The site on YqeK, a bacterial HD superfamily phosphohydrolase, poses a mixed chemical problem. A pocket lined with histidines and charged side chains lies among exposed tyrosines, prolines and other nonpolar groups, so a binder has to cover greasy surface while satisfying the polar groups it buries. The binder here is a helical miniprotein of 93 residues. All structures and outcomes are computed by a model, and none is measured.

Target sequence: MFPSIKEALEELEIARKLNPGPWVDHSKNVGLAAHNIAGKIPDMDSEKAYIVGLLHDIGRRCKYGFVDIPTHVYEGYKYCMEKGWDEPARICMTHSYLRMQDEFCYEPETEHEKAIKDYIMNCGEPNDYDKLIQLCDSLAADYGFVILEKRFVDVTRRYGIMEGYIKGWEIAFKIKEDFEVRMGCSIYDVLPDIGRTTLLCPKPWKPPVSCN

Starting binder: RNIFTPELANFASNELFYPGVPDPDEDRAIRFMAKARDDPSLAYDEEFLGTPMGRFFQNLMLTDEVKDFLEEQGYGDEIDELRRYYRDFQRRQ

The two are predicted to dock like this:
Amino acid sequence: MFPSIKEALEELEIARKLNPGPWVDHSKNVGLAAHNIAGKIPDMDSEKAYIVGLLHDIGRRCKYGFVDIPTHVYEGYKYCMEKGWDEPARICMTHSYLRMQDEFCYEPETEHEKAIKDYIMNCGEPNDYDKLIQLCDSLAADYGFVILEKRFVDVTRRYGIMEGYIKGWEIAFKIKEDFEVRMGCSIYDVLPDIGRTTLLCPKPWKPPVSCN
Amino acid sequence: RNIFTPELANFASNELFYPGVPDPDEDRAIRFMAKARDDPSLAYDEEFLGTPMGRFFQNLMLTDEVKDFLEEQGYGDEIDELRRYYRDFQRRQ
């Protein structure tokens, strides 16, 4: 079952009040990117793509508390399942794991990690919507769209390179290329204003002092 | 005093790992903060600090954004001490 696009947008605004941050506008941009890409591919559903993109990070409505540390992946899955939104719930679980089963080469330490590992190990190969949101998550910032190279370089410059980053980048570029073949155009042709927003040097988002 | 609070973890999650830090790296950094909440000496464990995740965590704590946040929370002396230690560790590497 799916919410309407209007309902998904309302859920995001409720979640913004619970945990303010750039992730909400990022989620709106992921939905828009997914919608525009799927709209160029006849055998995909652009409205479904929009909805699952909007909801992929909904678990970020929960703040960290250090006791039973929630991950947004698991909390998003749980929230969507409670609503009866099975396919958005799947995307909450899968969107972060470009390398899928290869992400879990060691034992989980928490119940949330166990649940995520069990899900990813048993959910099969990524479908079109898993891959689409994995890709769009990398393309969308809160302030707009950026090319993959900018996203990957910015993170690496700030925090260094980690094991698996290059494999993840190769997978993301492969997903982009496969979608571009099906679209008949560059992904960047359907992402509004990407030339300008790629050239920005934004500061990290900072919440308002008295945020509800 | 122990600087590894849920408020720091939420600040990092909302401000610094977005956009683009892979979620497994975010989760591991926050789990390390939780462990260091219980045992602050872990933030000085050079075996951990020598790993790629230890380097990631050092770079996080060396950002101006973390420094400014912790100063606003009243932990200015504590973060200055940790940043001096991390800078020294990185020079020794």
């Amino acid at each position: 079952m799916f919410p309407s696009i209007k309902e998904a947008l309302e859920e995001l605004e409720i979640a913004r009040k619970l945990n303010p941050g750039p992730w909400v506008d990022h989620s709106k941009n992921v939905g828009l990117a997914a919608h525009n890409i799927a709209g160029k591919i006849p055998d995909m559903d652009s409205e479904k793509a929009y909805i699952v993109g909007l909801l992929h990070d909904i678990g970020r409505r929960c703040k960290y508390g250090f006791v039973d540390i929630p991950t947004h992946v698991y909390e998003g899955y749980k929230y969507c399942m409670e609503k009866g939104w099975d396919e958005p719930a799947r995307i909450c679980m899968t969107h972060s794991y470009l390398r899928m089963q290869d992400e879990f080469c060691y034992e989980p330490e928490t119940e949330h990690e166990k649940a995520i590992k069990d899900y990813i190990m048993n959910c099969g190969e990524p479908n079109d919507y898993d891959k689409l949101i994995q890709l769009c998550d990398s393309l969308a910032a809160d302030y707009g769209f950026v090319i993959l190279e900018k996203r990957f370089v910015d993170v690496t410059r700030r925090y260094g390179i980690m094991e698996g980053y290059i494999k993840g980048w190769e997978i993301a570029f492969k997903i982009k290329e496969d979608f571009e073949v099906r679209m008949g155009c560059s992904i960047y042709d359907v992402l509004p204003d990407i030339g300008r927003t790629t050239l920005l040097c934004p500061k990290p988002w900072k919440p308002p002092v008295s945020c509800n | 005093r122990n600087i590894f609070t849920p408020e720091l973890a939420n600040f990092a999650s909302n401000e610094l790992f977005y956009p683009g830090v892979p979620d497994p790296d975010e989760d591991r950094a926050i789990r390390f903060m939780a462990k260091a909440r219980d045992d602050p000496s872990l933030a000085y464990d050079e075996e951990f600090l020598g790993t790629p995740m230890g380097r990631f965590f050092q770079n996080l704590m060396l950002t101006d954004e973390v420094k400014d946040f912790l100063e606003e929370q009243g932990y200015g002396d504590e973060i200055d001490e940790l940043r001096r230690y991390y800078r020294d560790f990185q020079r020794r590497q």

Each trial makes one substitution in the parent, the best design up to that point.

## Trial 1: N14H

In binder helix 1, N14 hydrogen-bonds to target N19 and the backbone of target P20. With N14H, computed binding stays level, and the parent is kept. Histidine retains the backbone bond but loses the one to N19, which suggests that the latter is dispensable.

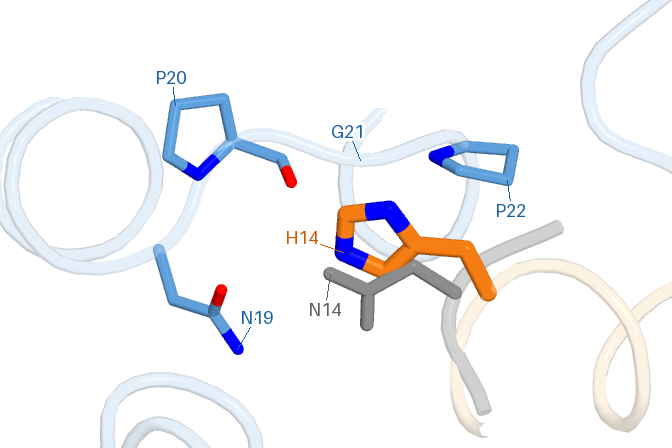
N14H beside target N19 and P20, with the old side chain gray, the new one orange and target residues blue. The close-ups each come from a single predicted structure, whose polar contacts are dashed; a bond that most other predictions lack is treated as absent in the text.

## Trial 2: V21I

V21I enlarges a residue in the loop after binder helix 1, where valine rests against target Y159. The predicted effect is neutral, so valine stays. Isoleucine keeps that contact and reaches target V155. The nonpolar patch seems to accept a slightly larger branched side chain without rewarding it.

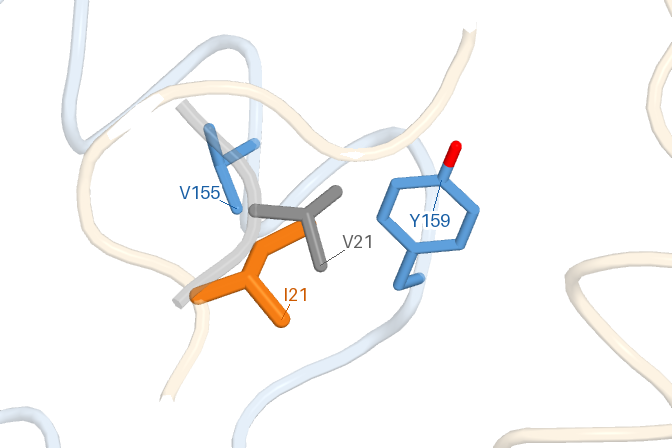
V21I with target V155 and Y159.

## Trial 3: D25A

D25, in binder helix 2, lies against target M162 and Y165 and hydrogen-bonds to the tyrosine. D25A is predicted to destabilize the complex and is dropped. Alanine only grazes M162, and binder P52 loses its contact with that methionine. The carboxylate probably matters as an acceptor for the tyrosine hydroxyl, although the lost surface contact may also contribute.

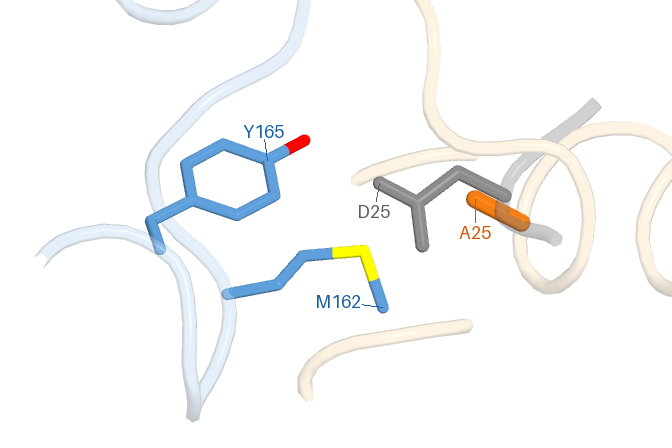
D25A with target M162 and Y165.

## Trial 4: E26D

Next along helix 2, binder E26 forms a salt bridge with target R60. E26D keeps the charge on a shorter side chain. Computed binding is essentially unchanged, and the parent stands. Aspartate gives up the bridge and only brushes target R60 and Y64. Binder F11 and F69 meanwhile meet target P207, which may offset the loss.

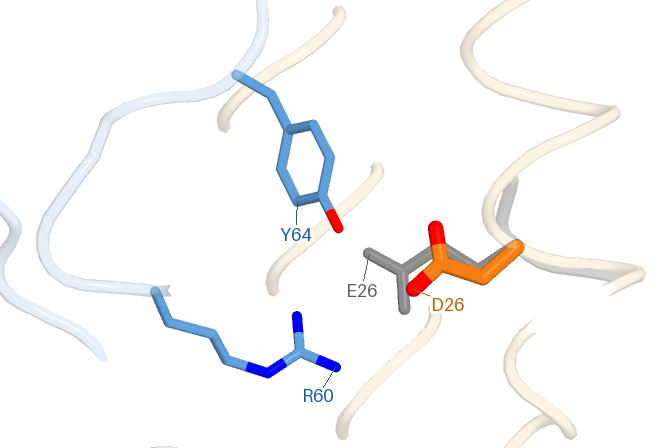
E26D with target R60 and Y64.

## Trial 5: E15D

E15D shortens an acid in binder helix 1 that makes only glancing contact with target P204 and W205. The variant is expected to bind about as well as the parent and is not adopted. Aspartate settles against W205 and binder F11 reaches target P207, but these added contacts apparently bring little.

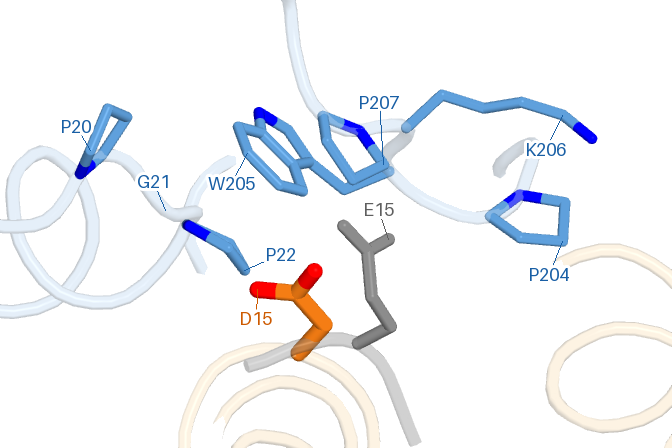
E15D near target P204, W205 and P207.

## Trial 6: A9G

The methyl group of A9, in binder helix 1, sits against target Y64, and A9G removes it. The predicted effect is negligible, so alanine remains. Glycine is left almost out of touch with the ring, implying that this small contact carries little of the interface.

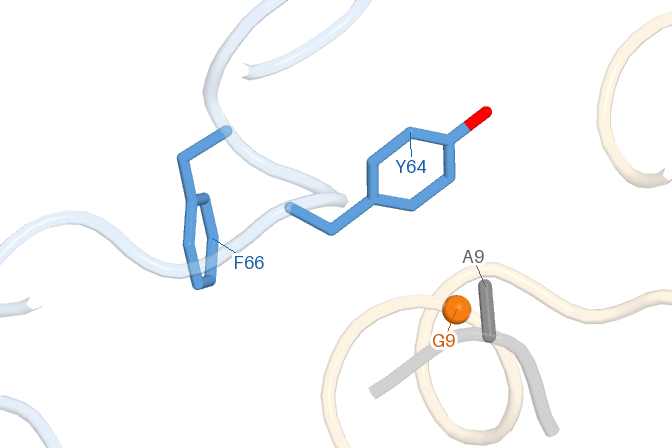
A9G with target Y64 and F66.

## Trial 7: F56S

From binder helix 5, F56 covers target Y159 and M162. F56S puts a small polar group in place of the ring. Computed binding goes down, and the substitution is rejected. Serine scarcely reaches either partner, and binder D25 loses its M162 contact and its hydrogen bond to target Y165. The ring likely both buries nonpolar surface and steadies the neighbouring contacts.

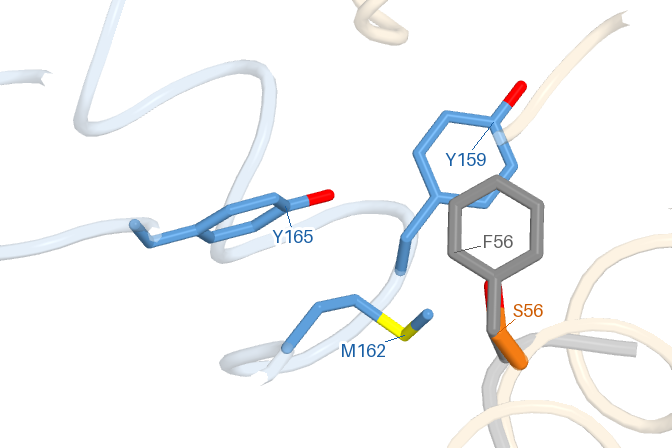
F56S with target Y159, M162 and Y165.

## Trial 8: R28K

R28K exchanges one positive side chain for another in binder helix 2, where arginine just skims target Y106. It is predicted to stabilize the complex and becomes the new parent.

Lysine touches Y106 just as lightly, so the local contact does not explain the gain. The differences lie in helix 1. Binder N14 trades its hydrogen bonds for contact with target P22 and W205, binder L16 meets target Y159, and binder S13 loses its bond to target R60. A subtle reseating of that helix may be responsible.

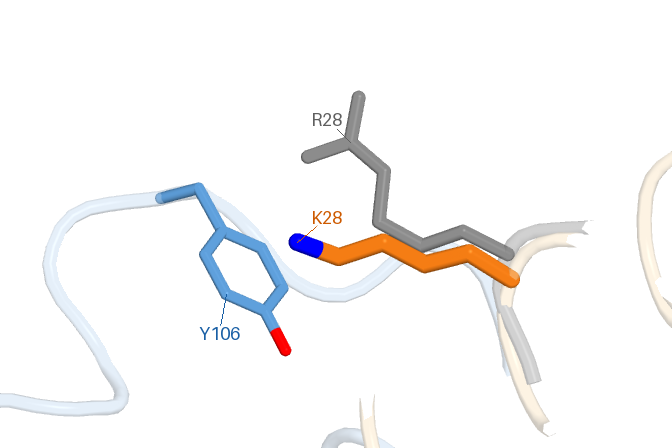
R28K beside target Y106.

## Trial 9: E26D

E26D is now made in the parent carrying K28, where binder E26 still pairs with target R60. The predicted effect is negative, and glutamate is retained. Aspartate finds no lasting partner, while binder N14 and F17 come away from target P22, and F17 from target W23 as well. The bridge breaks in both E26D trials, so its cost seems to depend on how the rest of the interface adjusts.

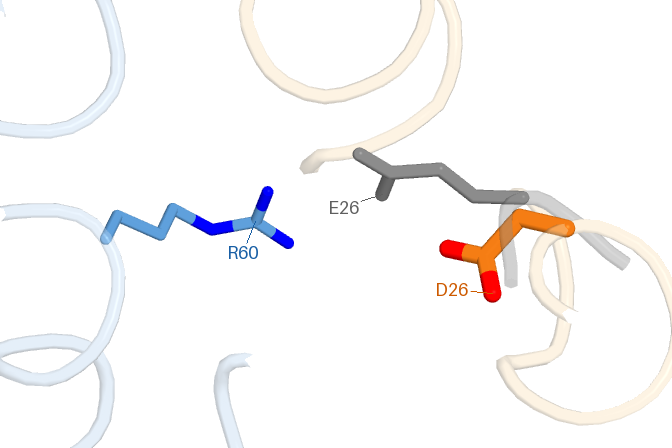
E26D beside target R60.

## Trial 10: F56A

F56A cuts the helix 5 ring that covers target Y159 and M162 back to a methyl group. This variant is expected to be a much weaker binder and is discarded. Alanine hardly reaches either residue, and binder L16 also leaves Y159. Since both serine and alanine fall short, the likely requirement is nonpolar bulk. They were tried in different parents, so the sizes of their losses are not directly comparable.

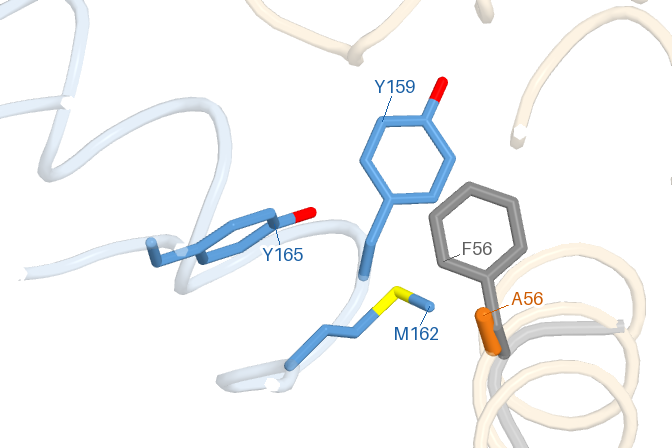
F56A with target Y159, M162 and Y165.

## Trial 11: V21M

In the current parent, binder loop residue V21 nestles against target V155 and Y159. V21M introduces a longer, unbranched side chain. Computed binding goes down sharply, and valine is kept. Methionine leaves both partners for target F152, and the contacts that binder N14 and L16 gained with R28K disappear. Given that isoleucine was tolerated, the spot probably needs a compact branched shape as well as hydrophobicity.

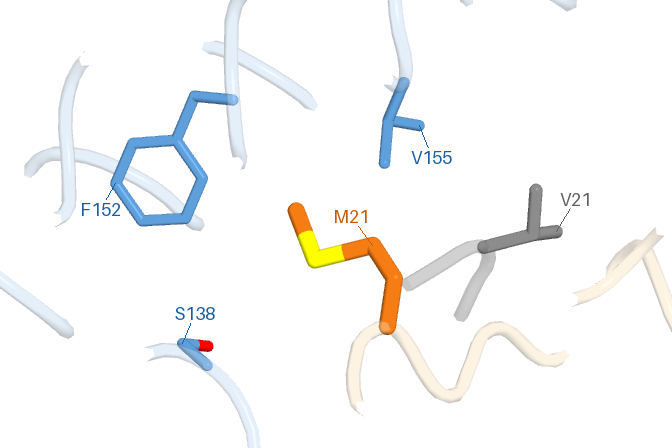
V21M near target S138, F152 and V155, with the old binder superimposed on the new pose.

## Trial 12: D27I

Binder D27, in helix 2, lies at the fringe of target T71, H72 and Y97. D27I makes it nonpolar. The substitution is predicted to destabilize the complex and is not kept. Isoleucine makes firmer contact with T71, but binder N14 reverts to its earlier hydrogen bonds and L16 no longer lies against target Y159. A branched hydrocarbon may suit this partly polar edge poorly, or may shift the binder.

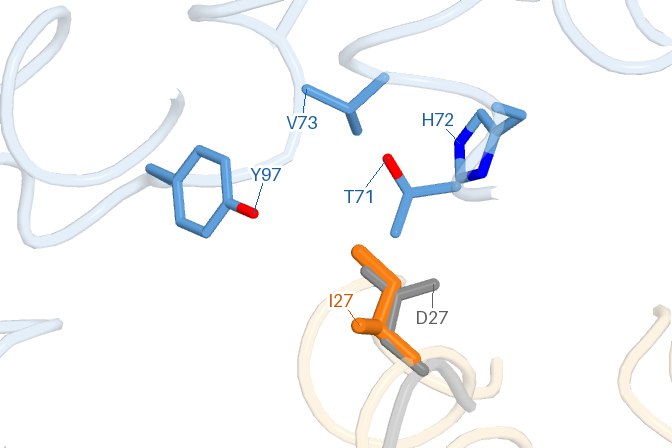
D27I with target T71, H72, V73 and Y97.

## Trial 13: A34L

A34L adds bulk farther along binder helix 2, where alanine touches target I69. Computed binding holds steady, and the parent is unchanged. Leucine loses I69 and only skirts target G65, while binder E7 picks up target F66. The alanine contact looks replaceable, and the larger side chain finds no pocket to fill.

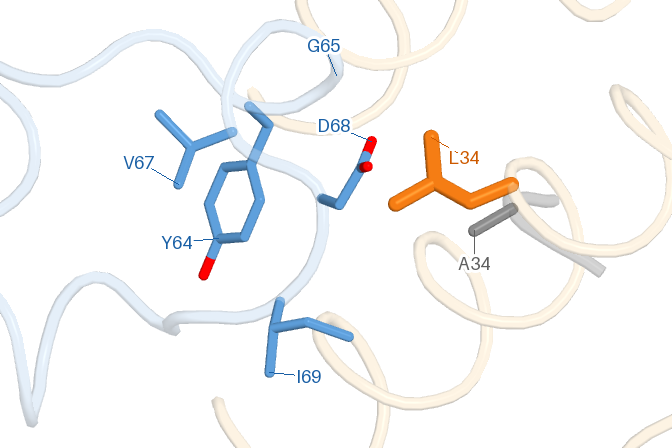
A34L with target Y64, G65 and I69.

## Trial 14: A12V

A12, in binder helix 1, has no persistent partner on the target. With A12V the design is expected to be a weaker binder, so alanine stays. Valine makes no lasting contact either, yet binder N14 leaves target P22 and W205, and L16 leaves target Y159. The cause is probably indirect: valine is a poorer helix former and could disturb how helix 1 sits.

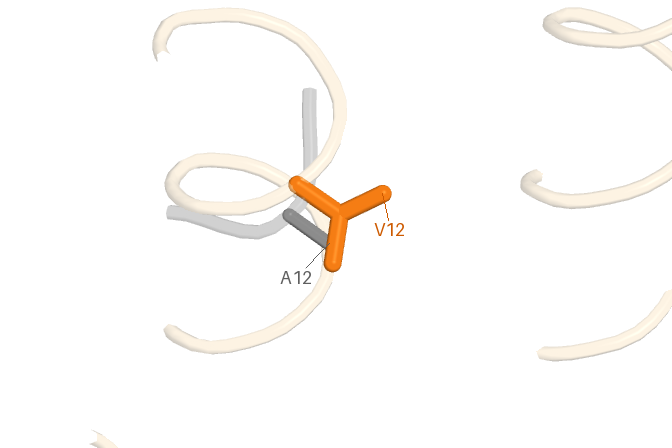
A12V, with no target residue close enough to be drawn.

## Trial 15: A34R

A34R places a long, charged side chain at the helix 2 position that touches target I69. The predicted effect is negative, and the substitution is set aside. Arginine keeps I69 and adds target F66, but the nonpolar contacts of binder N14 and L16 are lost again. Leucine was tolerated here, so the trouble may be arginine's extra reach or its charge beside a hydrophobic loop.

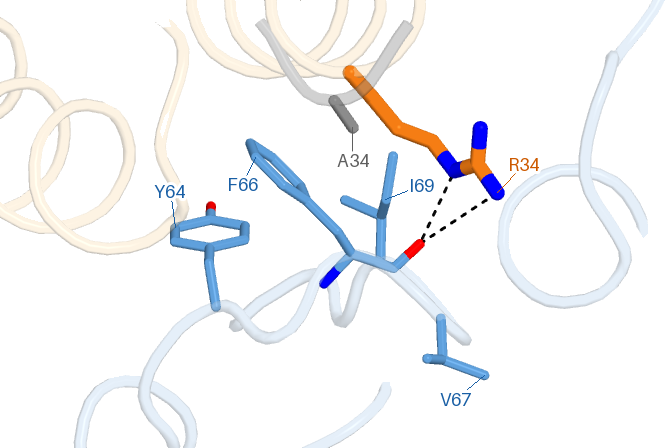
A34R with target Y64, F66 and I69.

## Trial 16: P24Q

Near the start of binder helix 2, P24 leans on target Y97. P24Q replaces its rigid ring with a flexible polar side chain. Computed binding goes up, and this design becomes the parent. Glutamine gives up Y97 and only brushes target S96, while binder E15 gains a hydrogen bond to target Y159. The benefit seems indirect, perhaps because removing proline lets the backbone settle differently.

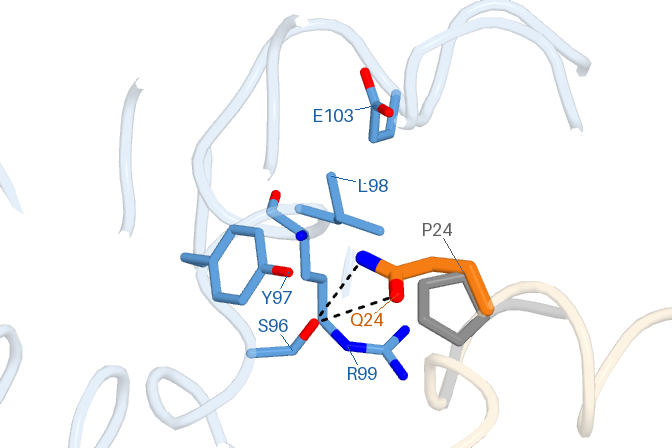
P24Q with target S96 and Y97.

## Trial 17: A9Q

A9Q lengthens the helix 1 residue that meets target Y64. The substitution is predicted to leave the stability of the complex about the same and is not carried forward. Glutamine contacts target G65, and binder D27 gains a hydrogen bond to Y64, but binder E15 loses its bond to target Y159. These changes may cancel. With glycine also tolerated, the position appears permissive.

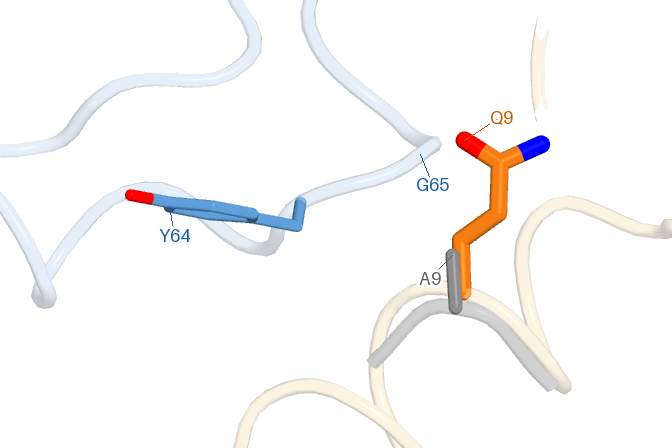
A9Q with target Y64 and G65.

## The final design

The best design carries R28K and P24Q. It is expected to be a much stronger binder than the starting design, and its interface is modelled with confidence.

Final binder: RNIFTPELANFASNELFYPGVPDQDEDKAIRFMAKARDDPSLAYDEEFLGTPMGRFFQNLMLTDEVKDFLEEQGYGDEIDELRRYYRDFQRRQ

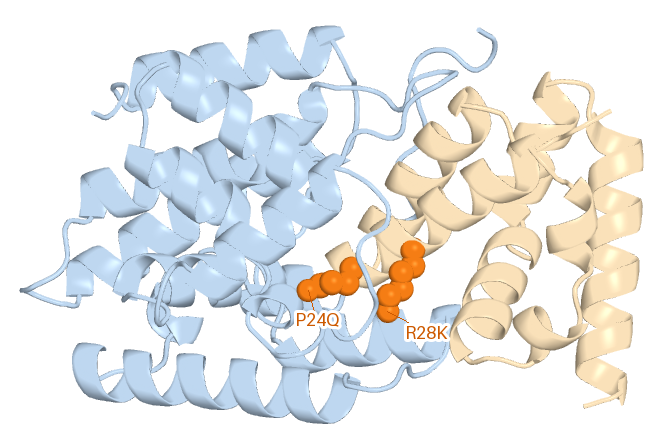
The final complex, with the target pale blue, the binder pale orange and the side chains that differ from the start as orange spheres.

## What this target wants

The predictions favor close coverage of the target patch formed by V155, Y159, M162 and Y165. That calls for a large nonpolar side chain such as phenylalanine at binder position 56, a compact branched one at 21, and a hydrogen-bond acceptor such as aspartate at 25. Glutamate is the safer choice at binder position 26 because it reaches target R60.

They also favor lysine over arginine at binder position 28 and glutamine over proline at 24, though neither gain is explained by direct contact. The seating of helix 1 deserves attention, since most variants with lower predicted binding after R28K lose the contacts of binder N14 with target P22 and of binder L16 with target Y159.

Other modelled contacts were never probed by substitution. Binder F17 lies against target P22, W23, H26 and R60, and binder R31, K35 and E65 form salt bridges along the rim. Binder D23 bonds to target R60, H72 and H95, but sits close to the like charges of target D57 and D137.

Binder position 9 is forgiving, and 34 accepts alanine or leucine. The predictions argue against small residues at 56, alanine at 25, methionine at 21, isoleucine at 27, valine at 12 and arginine at 34.